The target is a betaproteobacterial phage tail assembly chaperone protein (E, or 41 or 14), possibly just one domain of it: MKTYTLSFPVNAPDGGTITELTLRRLKAKEMKAVDLSPADGKVGGILKYVAIMSNVPLAVMDELDAADALQIVGEAADFLAPGTGATPSS

The starting binder is a nanobody of 119 residues: QVKLQESGGGLVQPGESLTLSCAVSVRGFKLLDVGWYRQAPGKQREMVASILLNIGEEYLDSVKGRFTVSRDNTKNTVKLQMNSLKPEDTAIYYCNAFVFHRGEVEDYWGQGTQVTVSS

Folding the sequences together gives this model.
Amino acid sequence: MKTYTLSFPVNAPDGGTITELTLRRLKAKEMKAVDLSPADGKVGGILKYVAIMSNVPLAVMDELDAADALQIVGEAADFLAPGTGATPSS
Amino acid sequence: QVKLQESGGGLVQPGESLTLSCAVSVRGFKLLDVGWYRQAPGKQREMVASILLNIGEEYLDSVKGRFTVSRDNTKNTVKLQMNSLKPEDTAIYYCNAFVFHRGEVEDYWGQGTQVTVSS
């Protein structure tokens, strides 16, 4: 599991405040359950996976500050992609 | 540095197949999405097929069932298998990589490879 702390907390639909997202790995059946479309865009599609990984409603993803959304996209890519997380930048 | 190099284009007859290949190098970048776009003369570039986070395949409606995108992680290549080709598939096909680097996302494009299906 990996925890990402939001720079700009968001309100949950149920009235709580979300200050962090805790990411877990996805199972193959969960990946297949996501319905991607061109209207989502690339970032939007990844945020659908993030909603499942963090166990928050998708509506929460729509409320993220853009800076937090981009950082969580990078965190999800590291967490899901085979063989990319340990390679040094250079 | 992101480098993309397409190959496999050519001239074919209707009903034939082609396989496009793209060598992908994303040193220092995280690859979020990789795929194929095409542009016919006088038309806008359109998405043909892509792979999001190495798991989410997406296709243009008119190529579903005929085209298959795949990624070979051991060779850092992305392939587009094009079956049952039609004259309307004639276009320049571009490899695209959508990447994350330093808190930002960017698109990179190859030079393109011509696919021509005779009428």

The site is a largely helical surface of the target. Its hydrophobic middle includes Met31, Leu36, Ile46, Tyr49, Ala77 and Leu80, and is met by Leu52, Leu53 and Ile55 from the binder's CDR2. CDR1 places Leu32 against target Ile46 and Val73 and forms salt bridges from Lys30 to target Asp78 and from Asp33 to target Lys42. CDR3 reaches target Lys42, Val43, Leu70 and Gly74. Numbering runs sequentially along each chain and follows no antibody scheme. All the complexes here are modelled, and every binding outcome is a prediction drawn from them, with nothing measured.

The first variant combines Gly28Ser and Leu32Tyr in CDR1 with Ile55Gly in CDR2, and the model finds it far less likely to bind than the start. It has no dependable docked position. Gly28 had no stable contact, but tyrosine may crowd target Ile46 and Val73, and glycine removes the side chain that covered target Met31 and Tyr49. These effects cannot be separated.

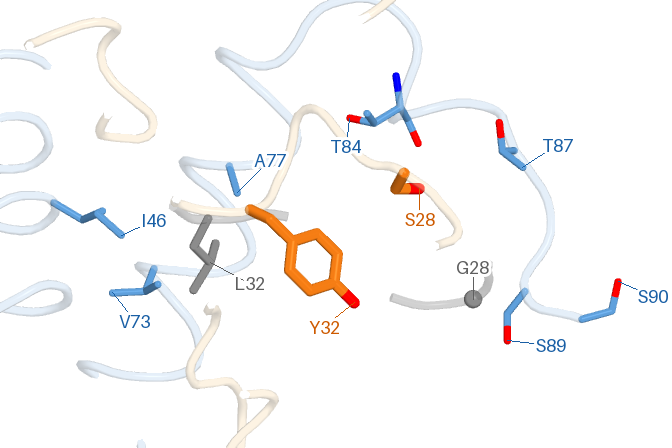
Leu32Tyr and Gly28Ser are overlaid on the earlier pose near target Ile46, Val73 and Ala77, with old side chains gray, new ones orange and target residues blue. Only one of the repeated predictions is pictured each time, with dashes for its possible hydrogen bonds; the text follows the consensus of the predictions, so the two can differ.

Phe98Lys, in CDR3, makes binding less likely by the model. The phenylalanine lay against target Lys42 and Val43, and the lysine variant cannot be placed reliably. Trading a nonpolar ring for a positive charge beside another lysine is the probable cause.

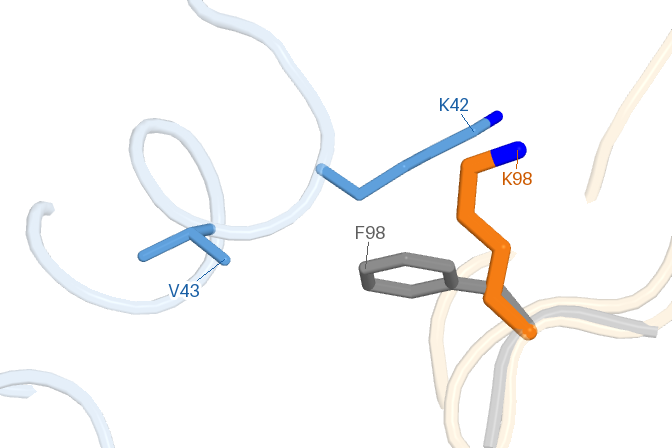
Phe98Lys is overlaid on the earlier pose beside target Lys42 and Val43.

With Glu58Asn in CDR2, the binder is predicted to be more likely to bind, and this becomes the working design. Glutamate rested against target Ser37 and Pro38, whereas asparagine leans on Leu36. The glutamate had no salt bridge, so a shorter, neutral side chain may be easier to accommodate along this loop.

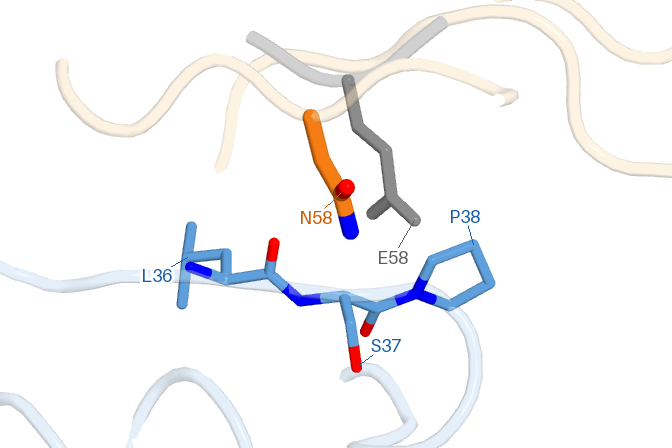
Glu58Asn is shown with target Leu36, Ser37 and Pro38.

Asp33Ser, Leu53Phe and Arg102Met together leave the predicted chance of binding about the same. Serine only grazes target Lys42, and binder Lys30 loses its packing against target Asp78. Phenylalanine keeps the leucine's partners, target Ile46, Tyr49, Ala77 and Leu80, and adds Ala81. Position 102, in CDR3, stays out of contact. Gains and losses may cancel, and the working design is unchanged.

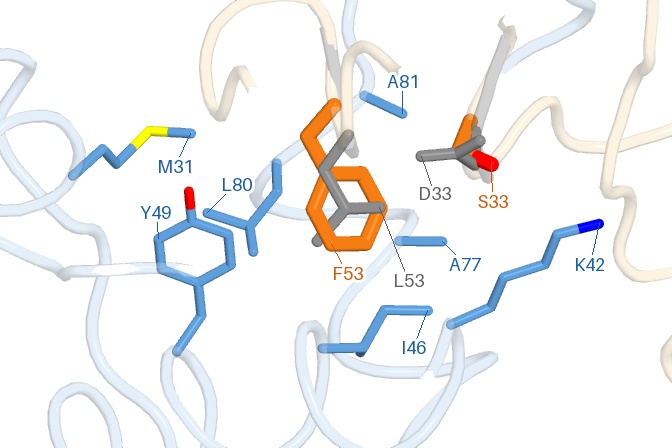
Leu53Phe and Asp33Ser are shown with target Lys42, Ile46, Tyr49, Leu80 and Ala81.

Next is Phe100Met in CDR3, which the model rates more likely to bind. The ring touched only target Gly74, while methionine spreads across Leu70, Val73 and Gly74. A flexible chain probably follows this helix better than a rigid ring does. Binder Asn58 also gains contact with target Pro38, though binder Leu32 lets go of target Val73. Met100 is carried forward.

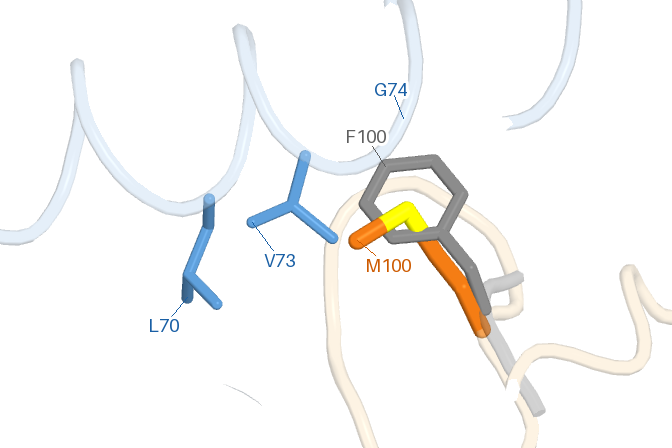
Phe100Met is shown against target Leu70, Val73 and Gly74.

The variant carrying Asp33Val, Glu57Thr and Glu106Tyr is more likely to bind, by the model, and all three substitutions enter the working design. Valine gives up the salt bridge to target Lys42 but still lies against that residue. Position 57 brushes target Leu36 before and after, and 106 has no steady partner. Nearby packing shifts, with binder Leu32 moving from target Ile46 to Val73, and Ile55 replacing Leu52 against target Tyr49 while leaving Ala28. The salt bridge appears dispensable here, but no single substitution can take the credit.

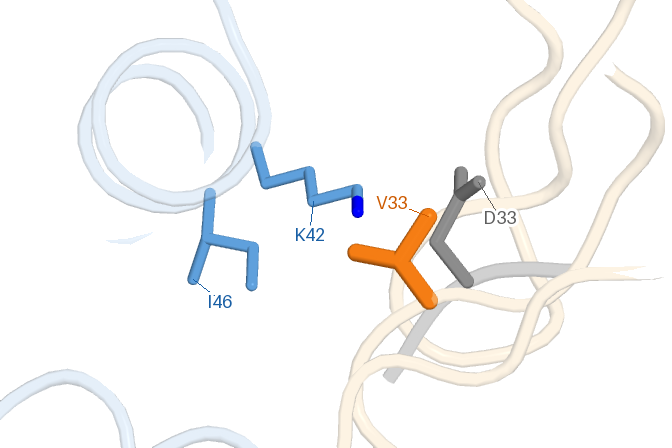
Asp33Val is shown with target Lys42 and Ile46.

Ile55His, made alone, leaves the binder far less likely to bind in the model. Histidine keeps target Met31 but exchanges Tyr49 for Leu80, hydrogen bonding to its backbone. Elsewhere, framework Tyr37 loses its packing against target Lys42, and CDR3 Val105 leaves target Leu70. With these neighbours, the ring seems to be accommodated at the expense of the wider interface.

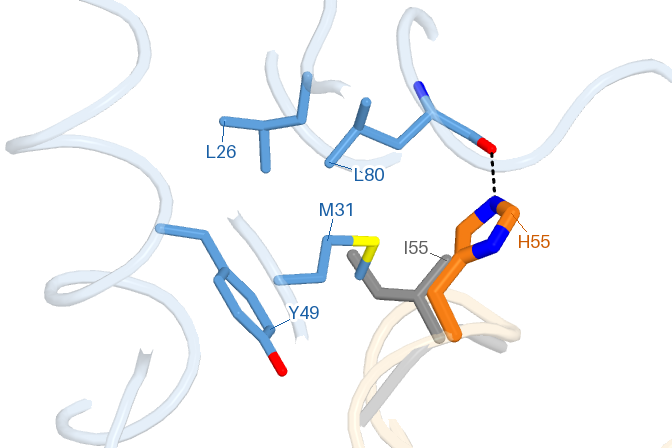
Ile55His is shown among target Met31, Tyr49 and Leu80.

For Tyr59Phe in CDR2, the modelled likelihood of binding is essentially unchanged. Either ring only skims target Pro38, so the hydroxyl seems to contribute little. Tyr59 stays.

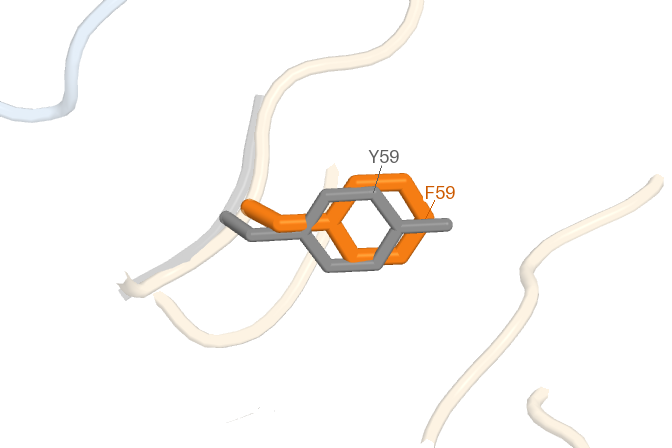
Tyr59Phe is shown, with no target residue close enough to draw.

Tyr59Met is likewise about as likely to bind as the working design, by the model, and is not kept. Methionine makes the same glancing contact with target Pro38, suggesting that this peripheral position does not need a ring at all.

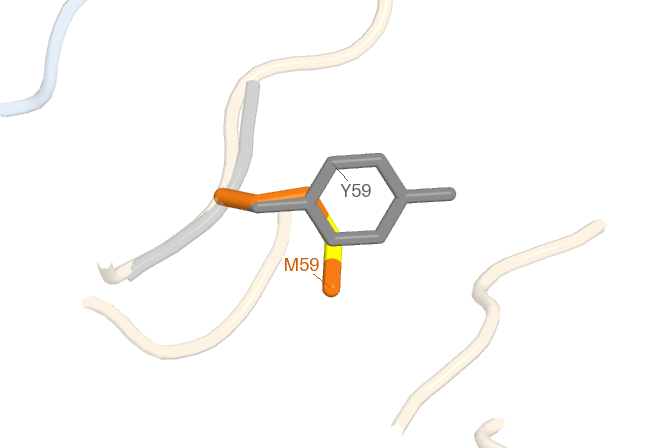
Tyr59Met is shown without target residues, as none lies near enough.

Leu52Arg makes predicted binding far less likely. Leucine sat against target Leu36, Gly45 and Ile46, and with arginine no trustworthy pose emerges. A long, charged side chain is presumably hard to bury in this nonpolar spot, especially with target Lys42 nearby.

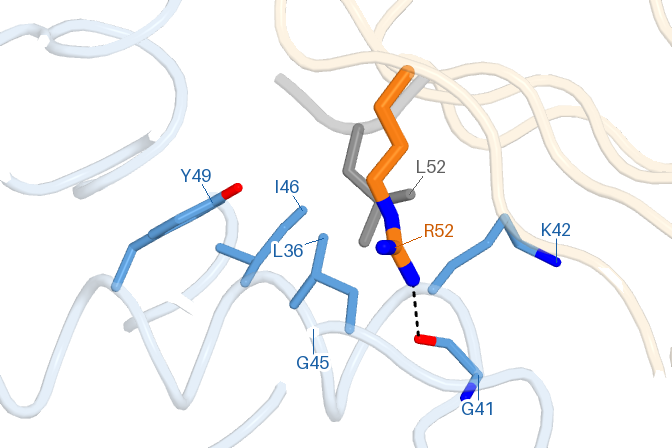
Leu52Arg is shown with target Leu36, Lys42, Gly45, Ile46 and Tyr49.

Combining Val33Ser, Leu52Ile and Leu53Ile gives a variant the model considers far less likely to bind. Serine keeps little of valine's contact with target Lys42. Ile52 trades target Gly45 for Tyr49, which binder Ile55 loses, while Ile53 retains target Ile46, Ala77 and Leu80. Binder Leu32 regains target Ile46. These modest shifts do not explain so large a drop.

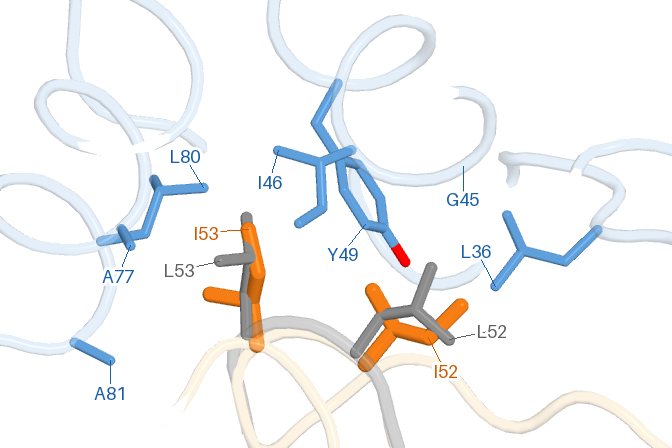
Leu52Ile and Leu53Ile are shown with target Leu36, Ile46, Tyr49, Ala77 and Leu80.

After Val33Ile, the binder is less likely to bind, according to the model. Isoleucine keeps target Lys42 and also reaches Ile46, as does binder Leu32. The extra contact brings no benefit, perhaps because the added methyl group crowds the space.

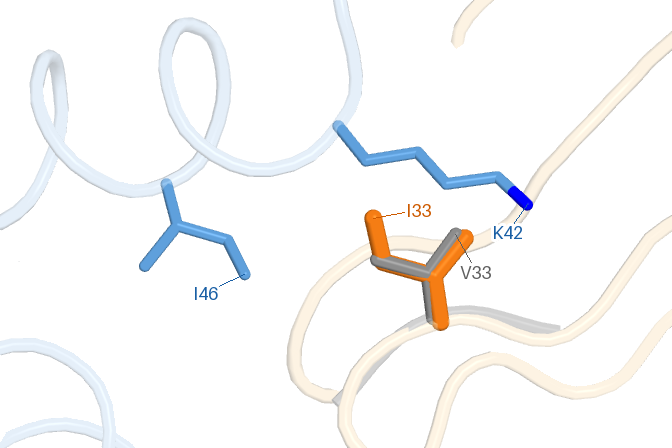
Val33Ile is shown beside target Lys42 and Ile46.

Leu52Ser and Gly56Val in CDR2, with Asn96Asp in CDR3, are computed to make binding far less likely. The variant finds no convincing pose. Serine cannot cover target Leu36, Gly45 and Ile46 as leucine did, and valine adds bulk where glycine skimmed target Leu36 and Tyr49. Aspartate replaces an amide that hydrogen bonded to target Lys42. That charge looks complementary, but its own effect is hidden by the other changes.

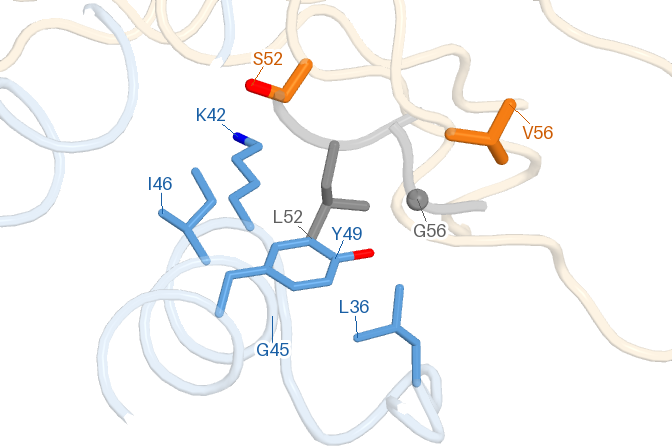
Leu52Ser and Gly56Val are shown near target Leu36, Gly45, Ile46 and Tyr49.

The model judges Leu52Ser with Leu53Phe and Ile55Glu far less likely to bind, and again cannot settle on a pose. Phenylalanine was tolerated in an earlier combination, so suspicion falls more on the other two. Serine withdraws nonpolar surface from target Leu36 and Ile46, and glutamate puts a charge where isoleucine met target Met31 and Tyr49.

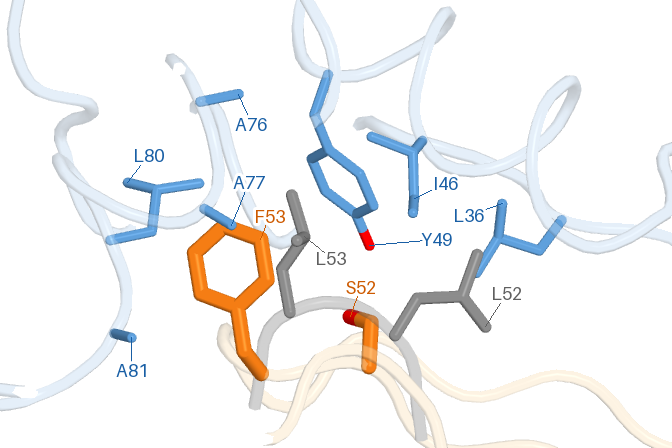
Leu53Phe and Leu52Ser are overlaid on the earlier pose near target Leu36, Ile46, Tyr49 and Leu80.

Leu53Arg on its own is also far less likely to bind, by the model. Leucine nestled among target Ile46, Ala77 and Leu80, and the arginine variant has no well-defined placement. Those side chains offer nothing to compensate a buried charge, which probably accounts for the result.

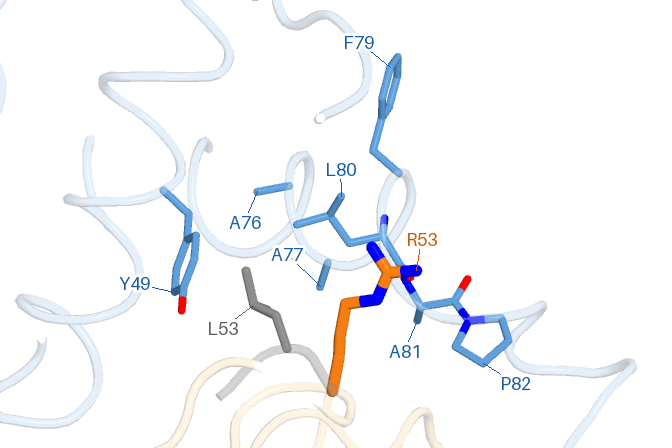
Leu53Arg is overlaid on the earlier pose near target Tyr49, Ala77 and Leu80.

Leu52Val, Asn54Thr and Ile55His, all in CDR2, make the binder more likely to bind in the model and are adopted together. Valine keeps target Leu36 and Ile46 and swaps Gly45 for Tyr49. Threonine lightly touches target Met31, Leu80 and Pro82, where asparagine had no steady contact. Histidine now lies along target Ala28, Met31 and Lys32. Binder Leu32, Leu53 and Asn58 pick up target Ile46, Met31 and Pro38, respectively. Since histidine alone was strongly unfavorable, its neighbours probably let the loop seat differently, with Val52 taking over the Tyr49 contact that Ile55 had supplied.

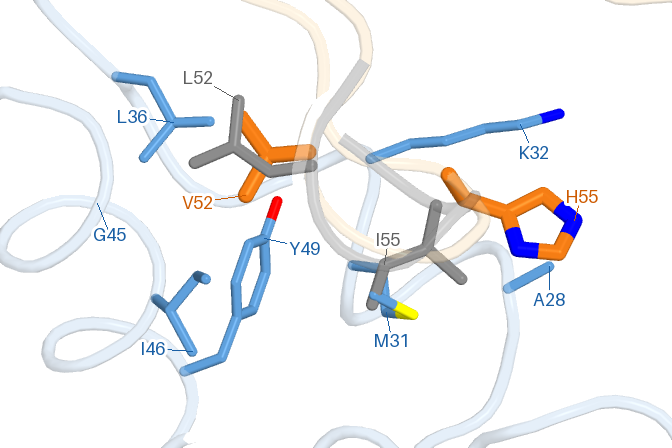
Leu52Val and Ile55His are shown with target Ala28, Met31, Lys32, Leu36, Ile46 and Tyr49.

With Leu53Ala, the model makes binding less likely than for this new working design. Leucine spanned target Met31, Ile46, Tyr49 and Ala77, whereas alanine meets only Leu80. Binder Leu32, Tyr37 and Val52 also lose packing against target Ile46, Lys42 and Leu36, respectively. A full-sized side chain here seems to steady the surrounding interface.

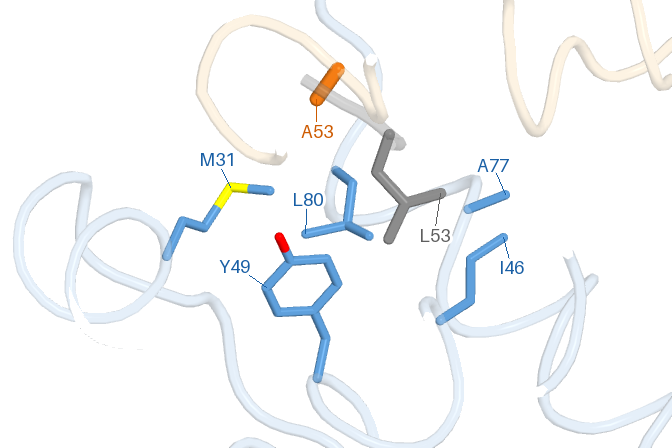
Leu53Ala is shown with target Met31, Ile46, Tyr49, Ala77 and Leu80.

A variant with Val34Leu, Leu53Ile and His55Leu is predicted to be far less likely to bind. Position 34, in CDR1, has no steady target contact either way. Ile53 gives up target Met31 and Tyr49 while gaining Leu80, Leu55 fails to keep target Lys32, and binder Val52 comes off target Ile46. Both variants containing Ile53 fare badly, hinting that branching next to the backbone fits poorly there, though neither isolates it.

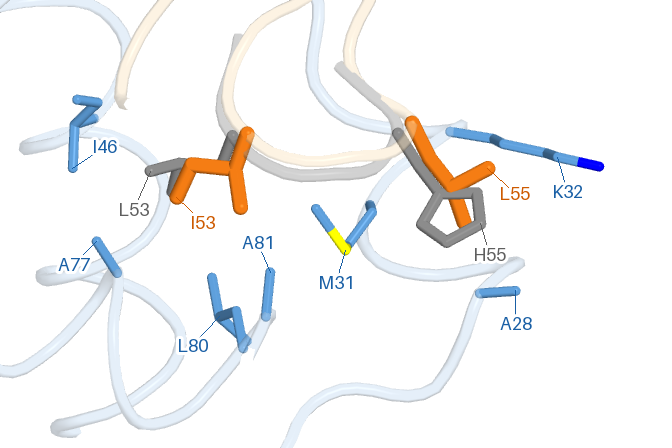
Leu53Ile and His55Leu are shown with target Ala28, Met31, Lys32, Ile46 and Leu80.

Asn96Gln leaves the binder far less likely to bind, by the model. Asparagine hydrogen bonded to target Lys42, which glutamine scarcely reaches. Binder Tyr37 loses both its hydrogen bond and its packing with that lysine, and binder Leu53 leaves target Tyr49. The amide is the same, so one extra methylene apparently upsets a closely fitted arrangement.

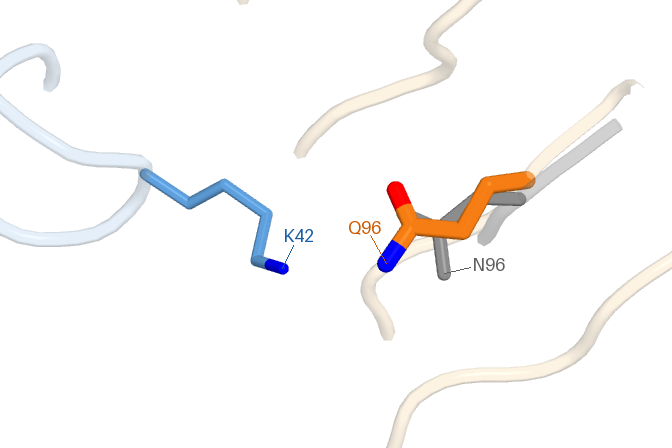
Asn96Gln is shown beside target Lys42.

The best design overall carries Asp33Val, Leu52Val, Asn54Thr, Ile55His, Glu57Thr, Glu58Asn, Phe100Met and Glu106Tyr. Its interface is modelled with confidence, and it is predicted to be far more likely to bind than the start: QVKLQESGGGLVQPGESLTLSCAVSVRGFKLLVVGWYRQAPGKQREMVASIVLTHGTNYLDSVKGRFTVSRDNTKNTVKLQMNSLKPEDTAIYYCNAFVMHRGEVYDYWGQGTQVTVSS

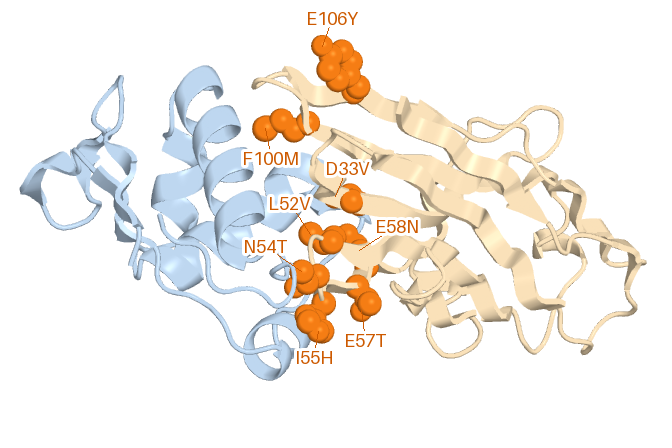
The whole final complex is shown with the target pale blue, the binder pale orange and the side chains that differ from the start as orange spheres.

The predictions favor, first, well-fitted nonpolar side chains from CDR2 over target Met31, Leu36, Ile46, Tyr49 and Ala77. That means leucine at binder position 53 and leucine or valine at 52. Arginine is strongly disfavored at either, and alanine at 53 appears too small. Histidine at 55 is favored only in company with Val52 and Thr54.

Target Lys42 is a second focus. The favored design surrounds it with hydrogen bonds from binder Tyr37 and Asn96, a salt bridge from Asp107, and nonpolar contact from Val33 and Phe98. Lengthening 33 to isoleucine or 96 to glutamine is disfavored, as is lysine at 98.

Around these, the model prefers neutral Asn58 along the target's Leu36 to Pro38 loop and flexible Met100 against target Leu70 and Gly74. It retains binder Leu32 against target Ile46 and Val73 and the Lys30 salt bridge to target Asp78, though neither is tested alone, while position 59 tolerates the changes tried. Overall, the predictions favor close shape matching with no buried charge in the hydrophobic patch, and polar groups of just the length needed to meet target Lys42.